# Side-chain changes in a minibinder against a bacterial rhodanese domain-containing protein

Target, a bacterial rhodanese domain-containing protein: MKQLSPEELKQWMDSGKEFQLLDVREQWEYDLCKIGNATLSPLGTLQVKPPELDKEKPVIVYCHHGRRSAMGCTILSTLGFKNLYNLTGGIDAYSDQIDSTIEKY

Starting minibinder: DEYEYSEAKEMFKQFVNFHKTHRGTEEFEEFKKILRSLDEELIERFKEAAEGNEELEKILEDMLQ

This is the structural model for those sequences.
Amino acid sequence: MKQLSPEELKQWMDSGKEFQLLDVREQWEYDLCKIGNATLSPLGTLQVKPPELDKEKPVIVYCHHGRRSAMGCTILSTLGFKNLYNLTGGIDAYSDQIDSTIEKY
Amino acid sequence: DEYEYSEAKEMFKQFVNFHKTHRGTEEFEEFKKILRSLDEELIERFKEAAEGNEELEKILEDMLQ
């Protein structure tokens, strides 16, 4: 997996680069706030309910602080995902650095 | 923190399965490094989930090595 900063994610968004956002938090966290149109796939169910994403295209995996999502990346790599990025500092860092409209918790 | 406990139990079940299916791989070794960086509260929840089950206690010990 590679690390992607909040600033880099914003650059990808602004440039129109093709990528997929994967949120590995729990449903209640996702209901409270999320980045863009992220797909939700809680970390605890990744192996039994893998996300329906394109395994060849970039997937940016995030959680609240970036640790759960790093674990998610290791699990996803065993499921055939080949182009994985971990959002450094998670949605918490993203809300601080990029989008202050995202509710902190 | 009732939601954290049920969530931790689901995570632990998934991690136990990952241990059983991927033990000894490079991916599992990276997984263990990241697992050791999780906060102490989550790790304590895993210990509670394994308590009283000798097999799960051994698996958790191996994951934290």

All structures and binding effects described here were predicted by computation rather than measured.

## Asparagine 53 to aspartate

Predicted binding strength for the asparagine 53 to aspartate variant seemed about level with that of the baseline, the best design so far, which at this point was the starting sequence. Neither side chain made steady contact with the target from this binder loop, so the added charge probably had little to act on. The change was not kept.

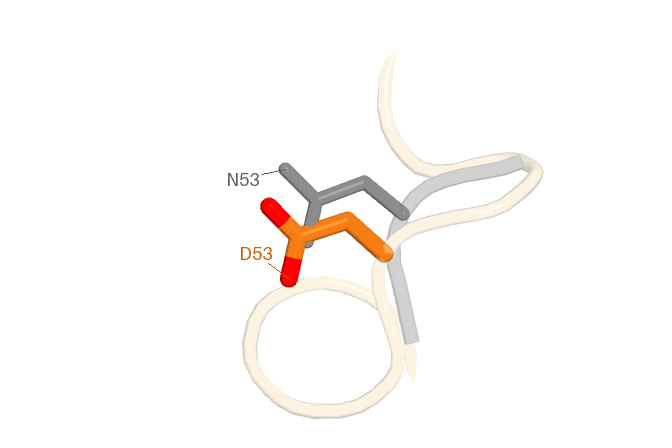
Binder asparagine 53 to aspartate, with the old side chain in gray and the new in orange; target residues, blue in close-ups, are too distant to appear here. Dashes in these pictures mark polar contacts in a single prediction; some don't hold up in repeat predictions, and the text doesn't count them.

## Glutamate 7 to arginine and glutamate 30 to lysine

With glutamate 7 to arginine and glutamate 30 to lysine, the binder was predicted to bind less avidly. In the baseline, Glu7 in helix 1 lay against the like-charged target Glu26, and Glu30 in helix 2 rested on target Thr74. Arginine might have relieved that repulsion, but the variant could not be placed reliably on the target, leaving the loss unexplained. Both changes were discarded.

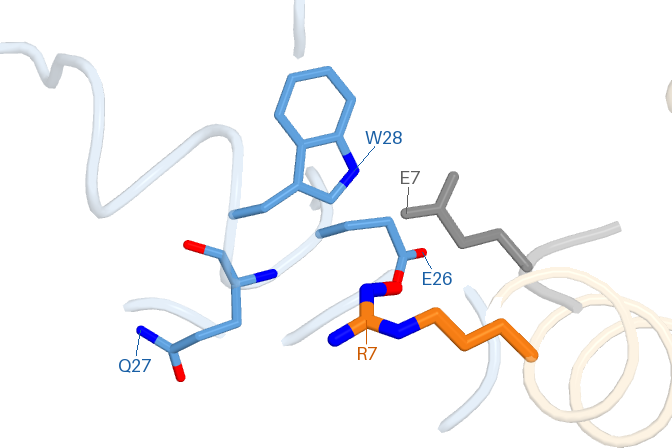
Binder glutamate 7 to arginine, with target Glu26, Gln27 and Trp28.

## Phenylalanine 31 to valine and isoleucine 34 to serine

Phenylalanine 31 to valine and isoleucine 34 to serine together gave a looser predicted binder than the baseline and were dropped. From helix 2, Phe31 had covered target Met71 and Ile75, and Ile34 had met target Ala70 and Met71. No dependable bound structure emerged. Shrinking both side chains, and making one polar, plausibly left this hydrophobic patch poorly covered.

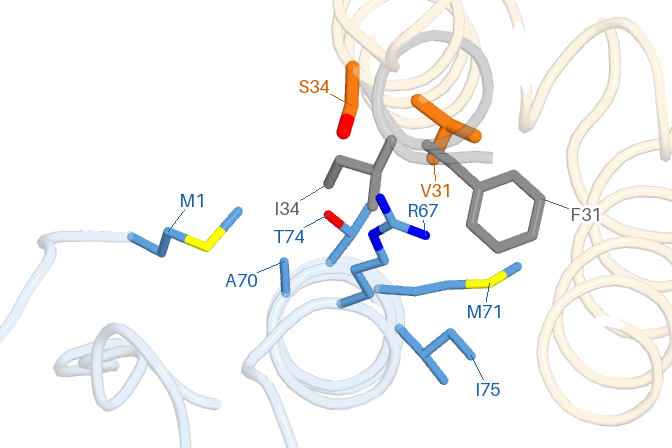
Binder phenylalanine 31 to valine and isoleucine 34 to serine, with target Ala70, Met71, Thr74 and Ile75 among the residues drawn.

## Phenylalanine 15 to asparagine

Changing phenylalanine 15 to asparagine likely worsened binding, according to the prediction. The helix 1 ring had nestled against target Leu43 and Met71. The variant's position on the target was uncertain, but a small polar amide would be a poor substitute beside these nonpolar residues. Phe15 was retained.

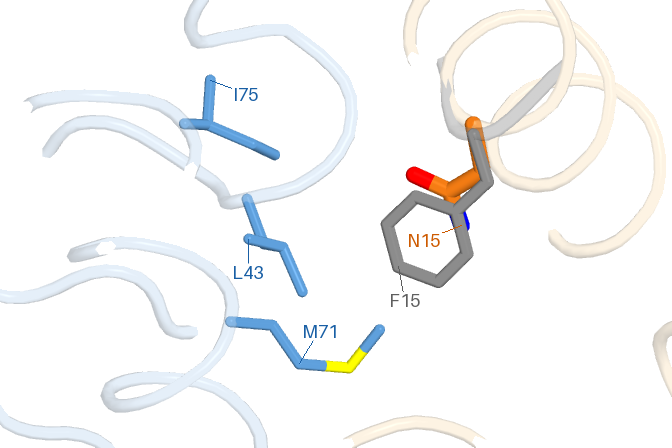
Binder phenylalanine 15 to asparagine, overlaid on the earlier design's pose, with target Leu43, Met71 and Ile75.

## Serine 37 to valine

When serine 37 became valine, predicted binding was essentially unaffected. Ser37 in helix 2 had only grazed target Arg67, so there may have been little to lose. The valine's own contacts could not be established with confidence, and the baseline stood.

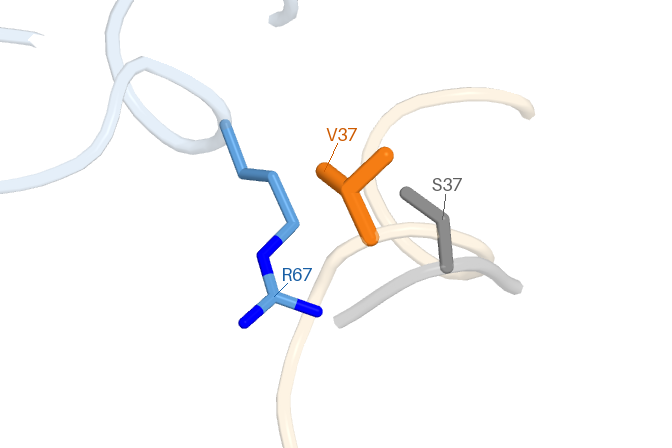
Binder serine 37 to valine, overlaid on the earlier design's pose, with target Arg67.

## Glutamate 10 to arginine and phenylalanine 31 to histidine

Predicted binding strength for the variant with glutamate 10 to arginine and phenylalanine 31 to histidine seemed lower than for the baseline. Glu10 in helix 1 had sat near the like-charged target Glu26, and Phe31 against target Met71 and Ile75. Histidine's more polar ring may have suited that nonpolar site poorly, but the binding mode was unresolved and either change could have been responsible. Neither was kept.

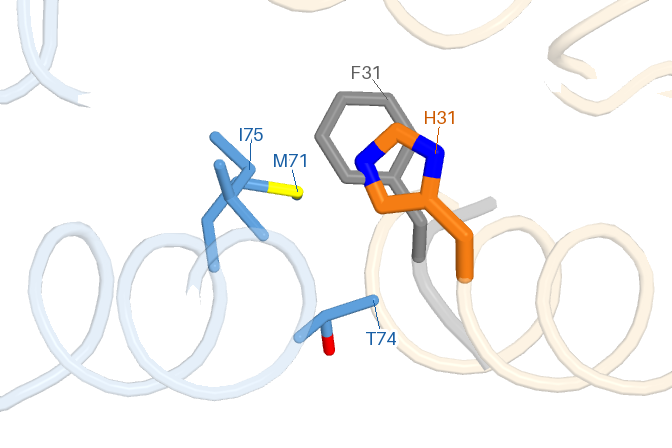
Binder phenylalanine 31 to histidine, with target Met71, Thr74 and Ile75.

## Leucine 35 to isoleucine

With leucine 35 to isoleucine, the binder was expected to hold the target less avidly. Leu35 in helix 2 had touched target Met71, whereas the variant yielded no trustworthy complex. Isoleucine is similarly hydrophobic but branches closer to the backbone, so shape may have been the difficulty. The change was set aside.

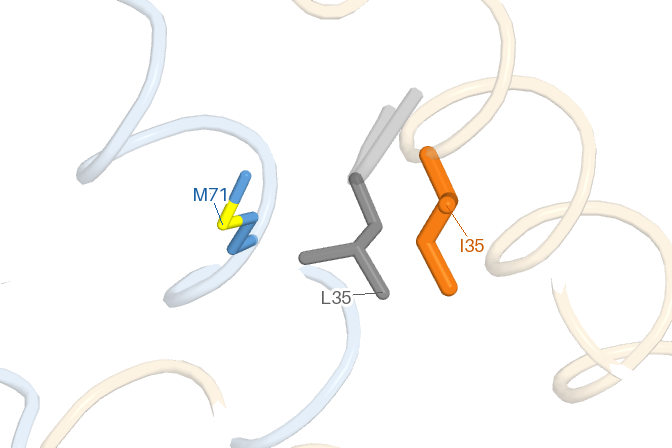
Binder leucine 35 to isoleucine, with target Met71.

## Phenylalanine 31 to methionine

Phenylalanine 31 to methionine produced a far tighter predicted binder and became the baseline. Met31 kept the ring's contacts with target Met71 and Ile75 and also reached Thr74, suggesting that a flexible nonpolar chain fitted this target helix better than a rigid ring. Elsewhere, binder Phe18 gained contact with target Thr74 and binder Glu4 formed a salt bridge with target Arg67, while binder Phe15 and Ile34 lost contact with target Met71.

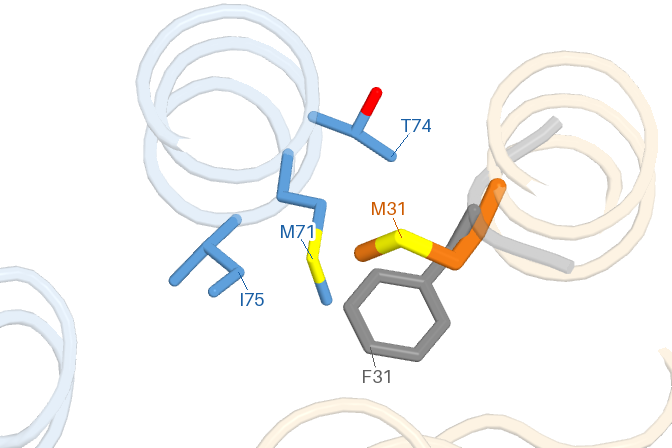
Binder phenylalanine 31 to methionine, with target Met71, Thr74 and Ile75.

## Leucine 38 to glutamine

For leucine 38 to glutamine, the prediction was likely better binding, and the change was carried forward. Both side chains lay against target Arg67 from the loop after helix 2, and a polar amide may be the better neighbor for that charged residue. Binder Asn17 gained a hydrogen bond to target Gln47 and binder Ile34 regained target Met71, although the salt bridge from binder Glu4 disappeared.

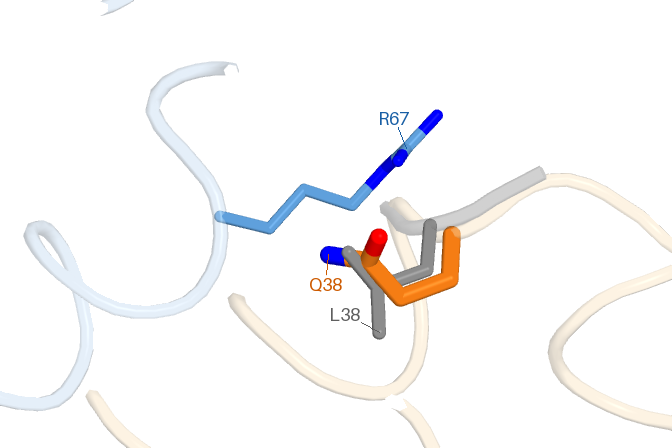
Binder leucine 38 to glutamine, with target Arg67.

## Asparagine 17 to glutamine and glutamate 27 to leucine

With asparagine 17 changed to glutamine and glutamate 27 to leucine, predicted binding suffered badly. Asn17 in helix 1 had hydrogen-bonded to target Gln47, which the longer Gln17 only brushed. Glu27 in helix 2 had contacted target Thr74, Ser77 and Thr78, hydrogen-bonding to Ser77; Leu27 lost that bond and the Thr74 contact. These losses apparently outweighed a new contact between binder Glu10 and target Leu43, and the pair was rejected.

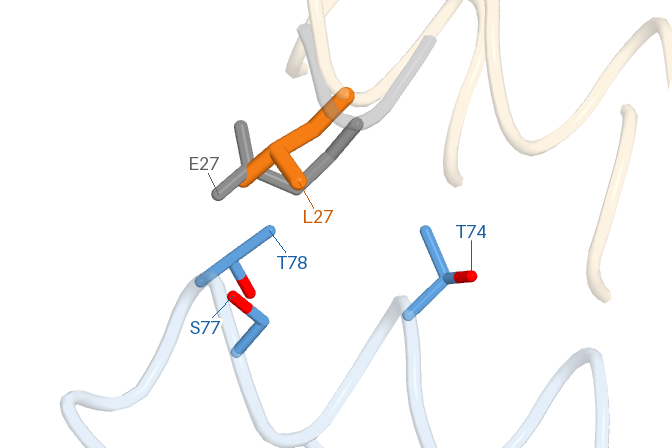
Binder glutamate 27 to leucine, with target Thr74, Ser77 and Thr78.

## Glutamate 27 to lysine

Predicted binding strength for the glutamate 27 to lysine variant seemed about level with the baseline. Like glutamate, lysine touched target Thr74 and Thr78 and hydrogen-bonded to Ser77, suggesting that this hydroxyl-rich site accepted a long polar side chain of either charge. The bond from binder Asn17 to target Gln47 was lost without evident cost. Glu27 stayed.

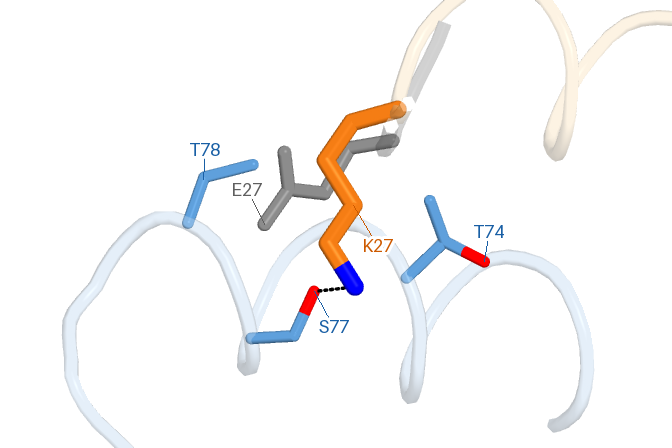
Binder glutamate 27 to lysine, with target Thr74, Ser77 and Thr78.

## Phenylalanine 15 to tyrosine and asparagine 53 to aspartate

With phenylalanine 15 to tyrosine and asparagine 53 to aspartate, the binder was predicted to bind less avidly, and neither change was adopted. Phe15 rested on target Met71 in the current baseline, but Tyr15 scarcely reached it. Binder Ile34 also lost target Met71, and binder Glu10 lost a salt bridge with target Arg68. Because Asp53 again made no steady contact and had been neutral alone, the tyrosine's added hydroxyl was the likelier cause.

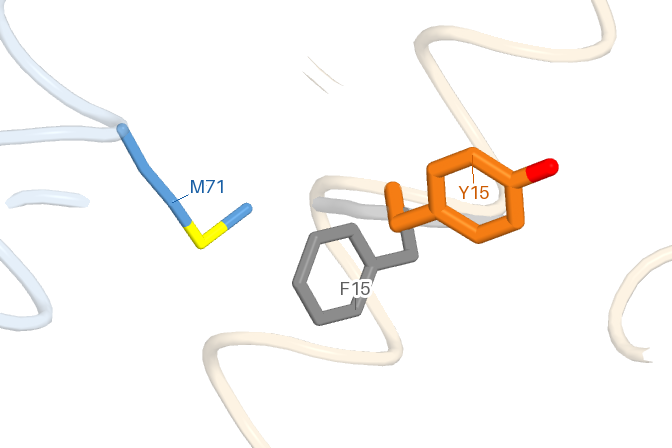
Binder phenylalanine 15 to tyrosine, with target Met71.

## Glutamate 10 to glutamine and methionine 31 to phenylalanine

Glutamate 10 to glutamine with methionine 31 to phenylalanine gave a far looser predicted binder and was discarded. Gln10 escaped the repulsion from target Glu26 and Glu29, but traded the salt bridge with target Arg68 for a hydrogen bond. Phe31 touched target Ile75 as well as the Met71 and Thr74 that Met31 reached here, so breadth of contact did not explain the result. Since phenylalanine had already fared much worse than methionine, the reversal probably contributed.

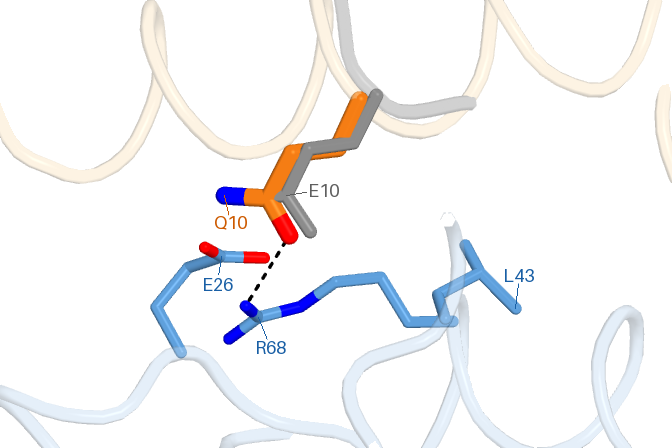
Binder glutamate 10 to glutamine, with target Glu26, Leu43 and Arg68.

## Glutamate 7 to aspartate and methionine 11 to tyrosine

For glutamate 7 to aspartate and methionine 11 to tyrosine, the prediction was much worse binding. In this baseline, Glu7 formed salt bridges with target Arg67 and Arg68, while Met11, one helical turn along, lay against target Arg67 and Met71. The variant had no reliable placement. Aspartate may have been too short to reach the arginines, or tyrosine too bulky for the site. Both changes were dropped.

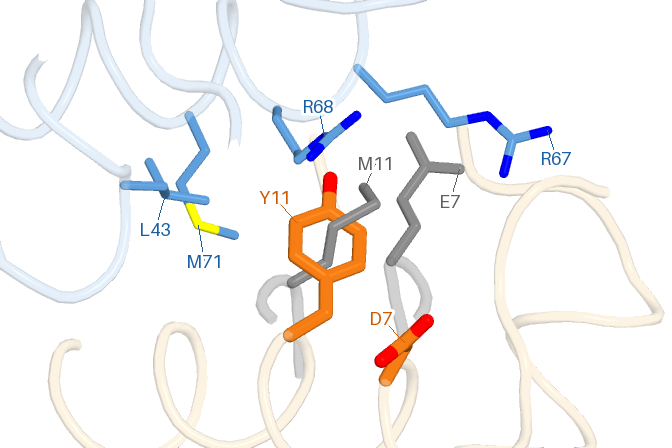
Binder glutamate 7 to aspartate and methionine 11 to tyrosine, with target Leu43, Arg67, Arg68 and Met71.

## Glutamate 30 to proline and glutamine 38 to leucine

When glutamate 30 became proline and glutamine 38 became leucine, predicted binding suffered severely. Glu30 had contacted target Met1 and Thr74, whereas Pro30 only skimmed Thr74 and may have distorted helix 2. Leu38 still met target Arg67 but undid an earlier favorable change. Binder Leu42 gained contact with that arginine, while binder Glu7 lost its salt bridge to target Arg68 and binder Glu27 lost target Thr74. The baseline was unchanged.

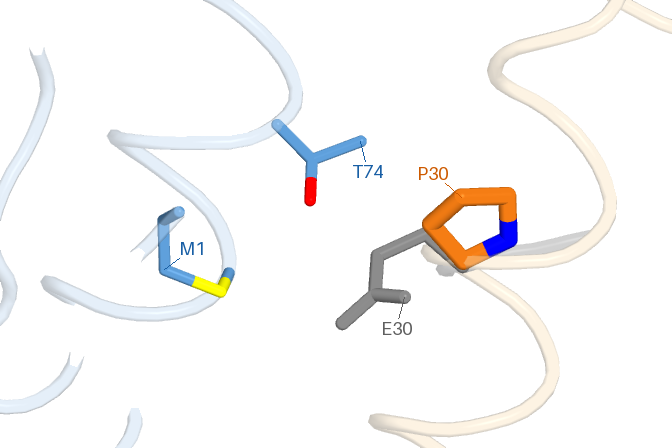
Binder glutamate 30 to proline, with target Met1 and Thr74.

## Glutamine 14 to valine and leucine 42 to threonine

Predicted binding strength for the variant with glutamine 14 to valine and leucine 42 to threonine seemed higher, and it became the baseline. Val14 in helix 1 gave up glutamine's contact with target Ile75 but offered Leu43 and Met71 a wholly nonpolar partner. In helix 3, Thr42 hydrogen-bonded to target Arg67, which Leu42 had hardly reached. Binder Gln38 also bonded to that arginine, and binder Thr21 replaced Asn17 in bonding to target Gln47. Either change, or both, could have supplied the gain.

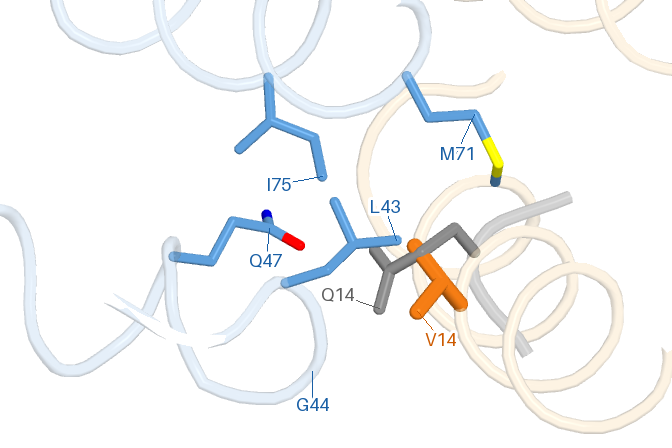
Binder glutamine 14 to valine, with target Leu43, Gly44, Gln47, Met71 and Ile75.

## Leucine 35 to methionine and arginine 45 to histidine

With leucine 35 to methionine and arginine 45 to histidine, the binder was predicted to bind more avidly, and both changes were kept. Met35 preserved leucine's contact with target Met71, and neither residue at position 45 in helix 3 steadily touched the target. Binder Glu27 lost contact with target Thr74, so the contacts did not explain the gain. An unbranched chain may have fitted position 35 better, consistent with isoleucine's poor showing, but the changes were not tested separately.

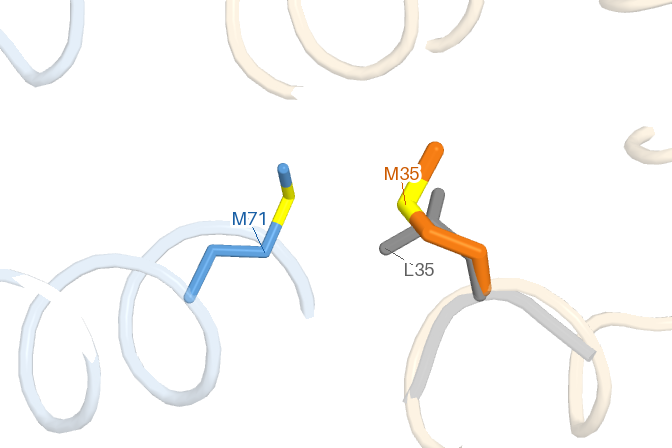
Binder leucine 35 to methionine, with target Met71.

## The final design

The best design overall carried Val14, Met31, Met35, Gln38, Thr42 and His45. It had a confidently modelled interface and was predicted to bind far better than the starting minibinder.

Final sequence: DEYEYSEAKEMFKVFVNFHKTHRGTEEFEEMKKIMRSQDEETIEHFKEAAEGNEELEKILEDMLQ

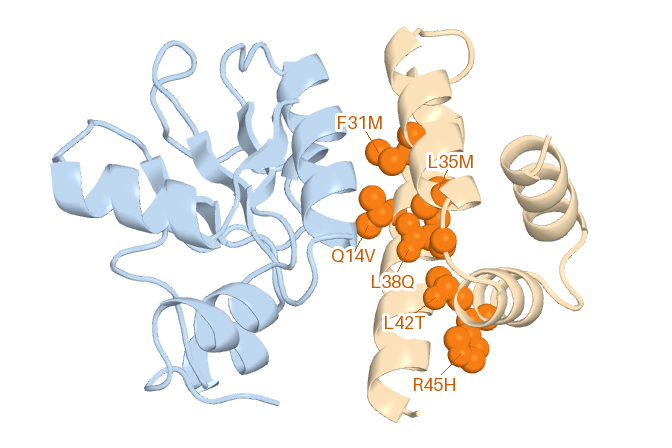
The final complex, with the target in pale blue, the binder in pale orange and side chains that differ from the start as orange spheres.

## What the predictions favor against this target

The predictions favored nonpolar cover around target Met71, supplied by binder Met11, Val14, Met31, Ile34 and Met35, with binder Phe18 extending over target Thr74, Ile75 and Thr78. Methionine at position 31 gave the clearest single gain. Phenylalanine at 15 outperformed more polar replacements, although it was not among the final contacts.

Around this patch, they favored polar partners. Binder Glu7 formed salt bridges with target Arg67 and Arg68, Glu10 paired with Arg68 despite the nearby target Glu26, and binder Gln38 and Thr42 hydrogen-bonded to Arg67. Binder Asn17 and Thr21 both bonded to target Gln47 in the final model, and binder position 27 tolerated either charge. Binder Tyr3, never varied, lay against target Trp28, His64 and Tyr105 and hydrogen-bonded to Glu29, His64 and Arg68.

The predictions argued against asparagine at binder position 15, phenylalanine at 31, isoleucine at 35 and leucine at 38. Less certainly, because these changes came in pairs, they disfavored shrinking positions 31 and 34, replacing the glutamates at 7 and 10, tyrosine at 11 or 15, losing the hydrogen bonds at 17 and 27 together, and proline within helix 2.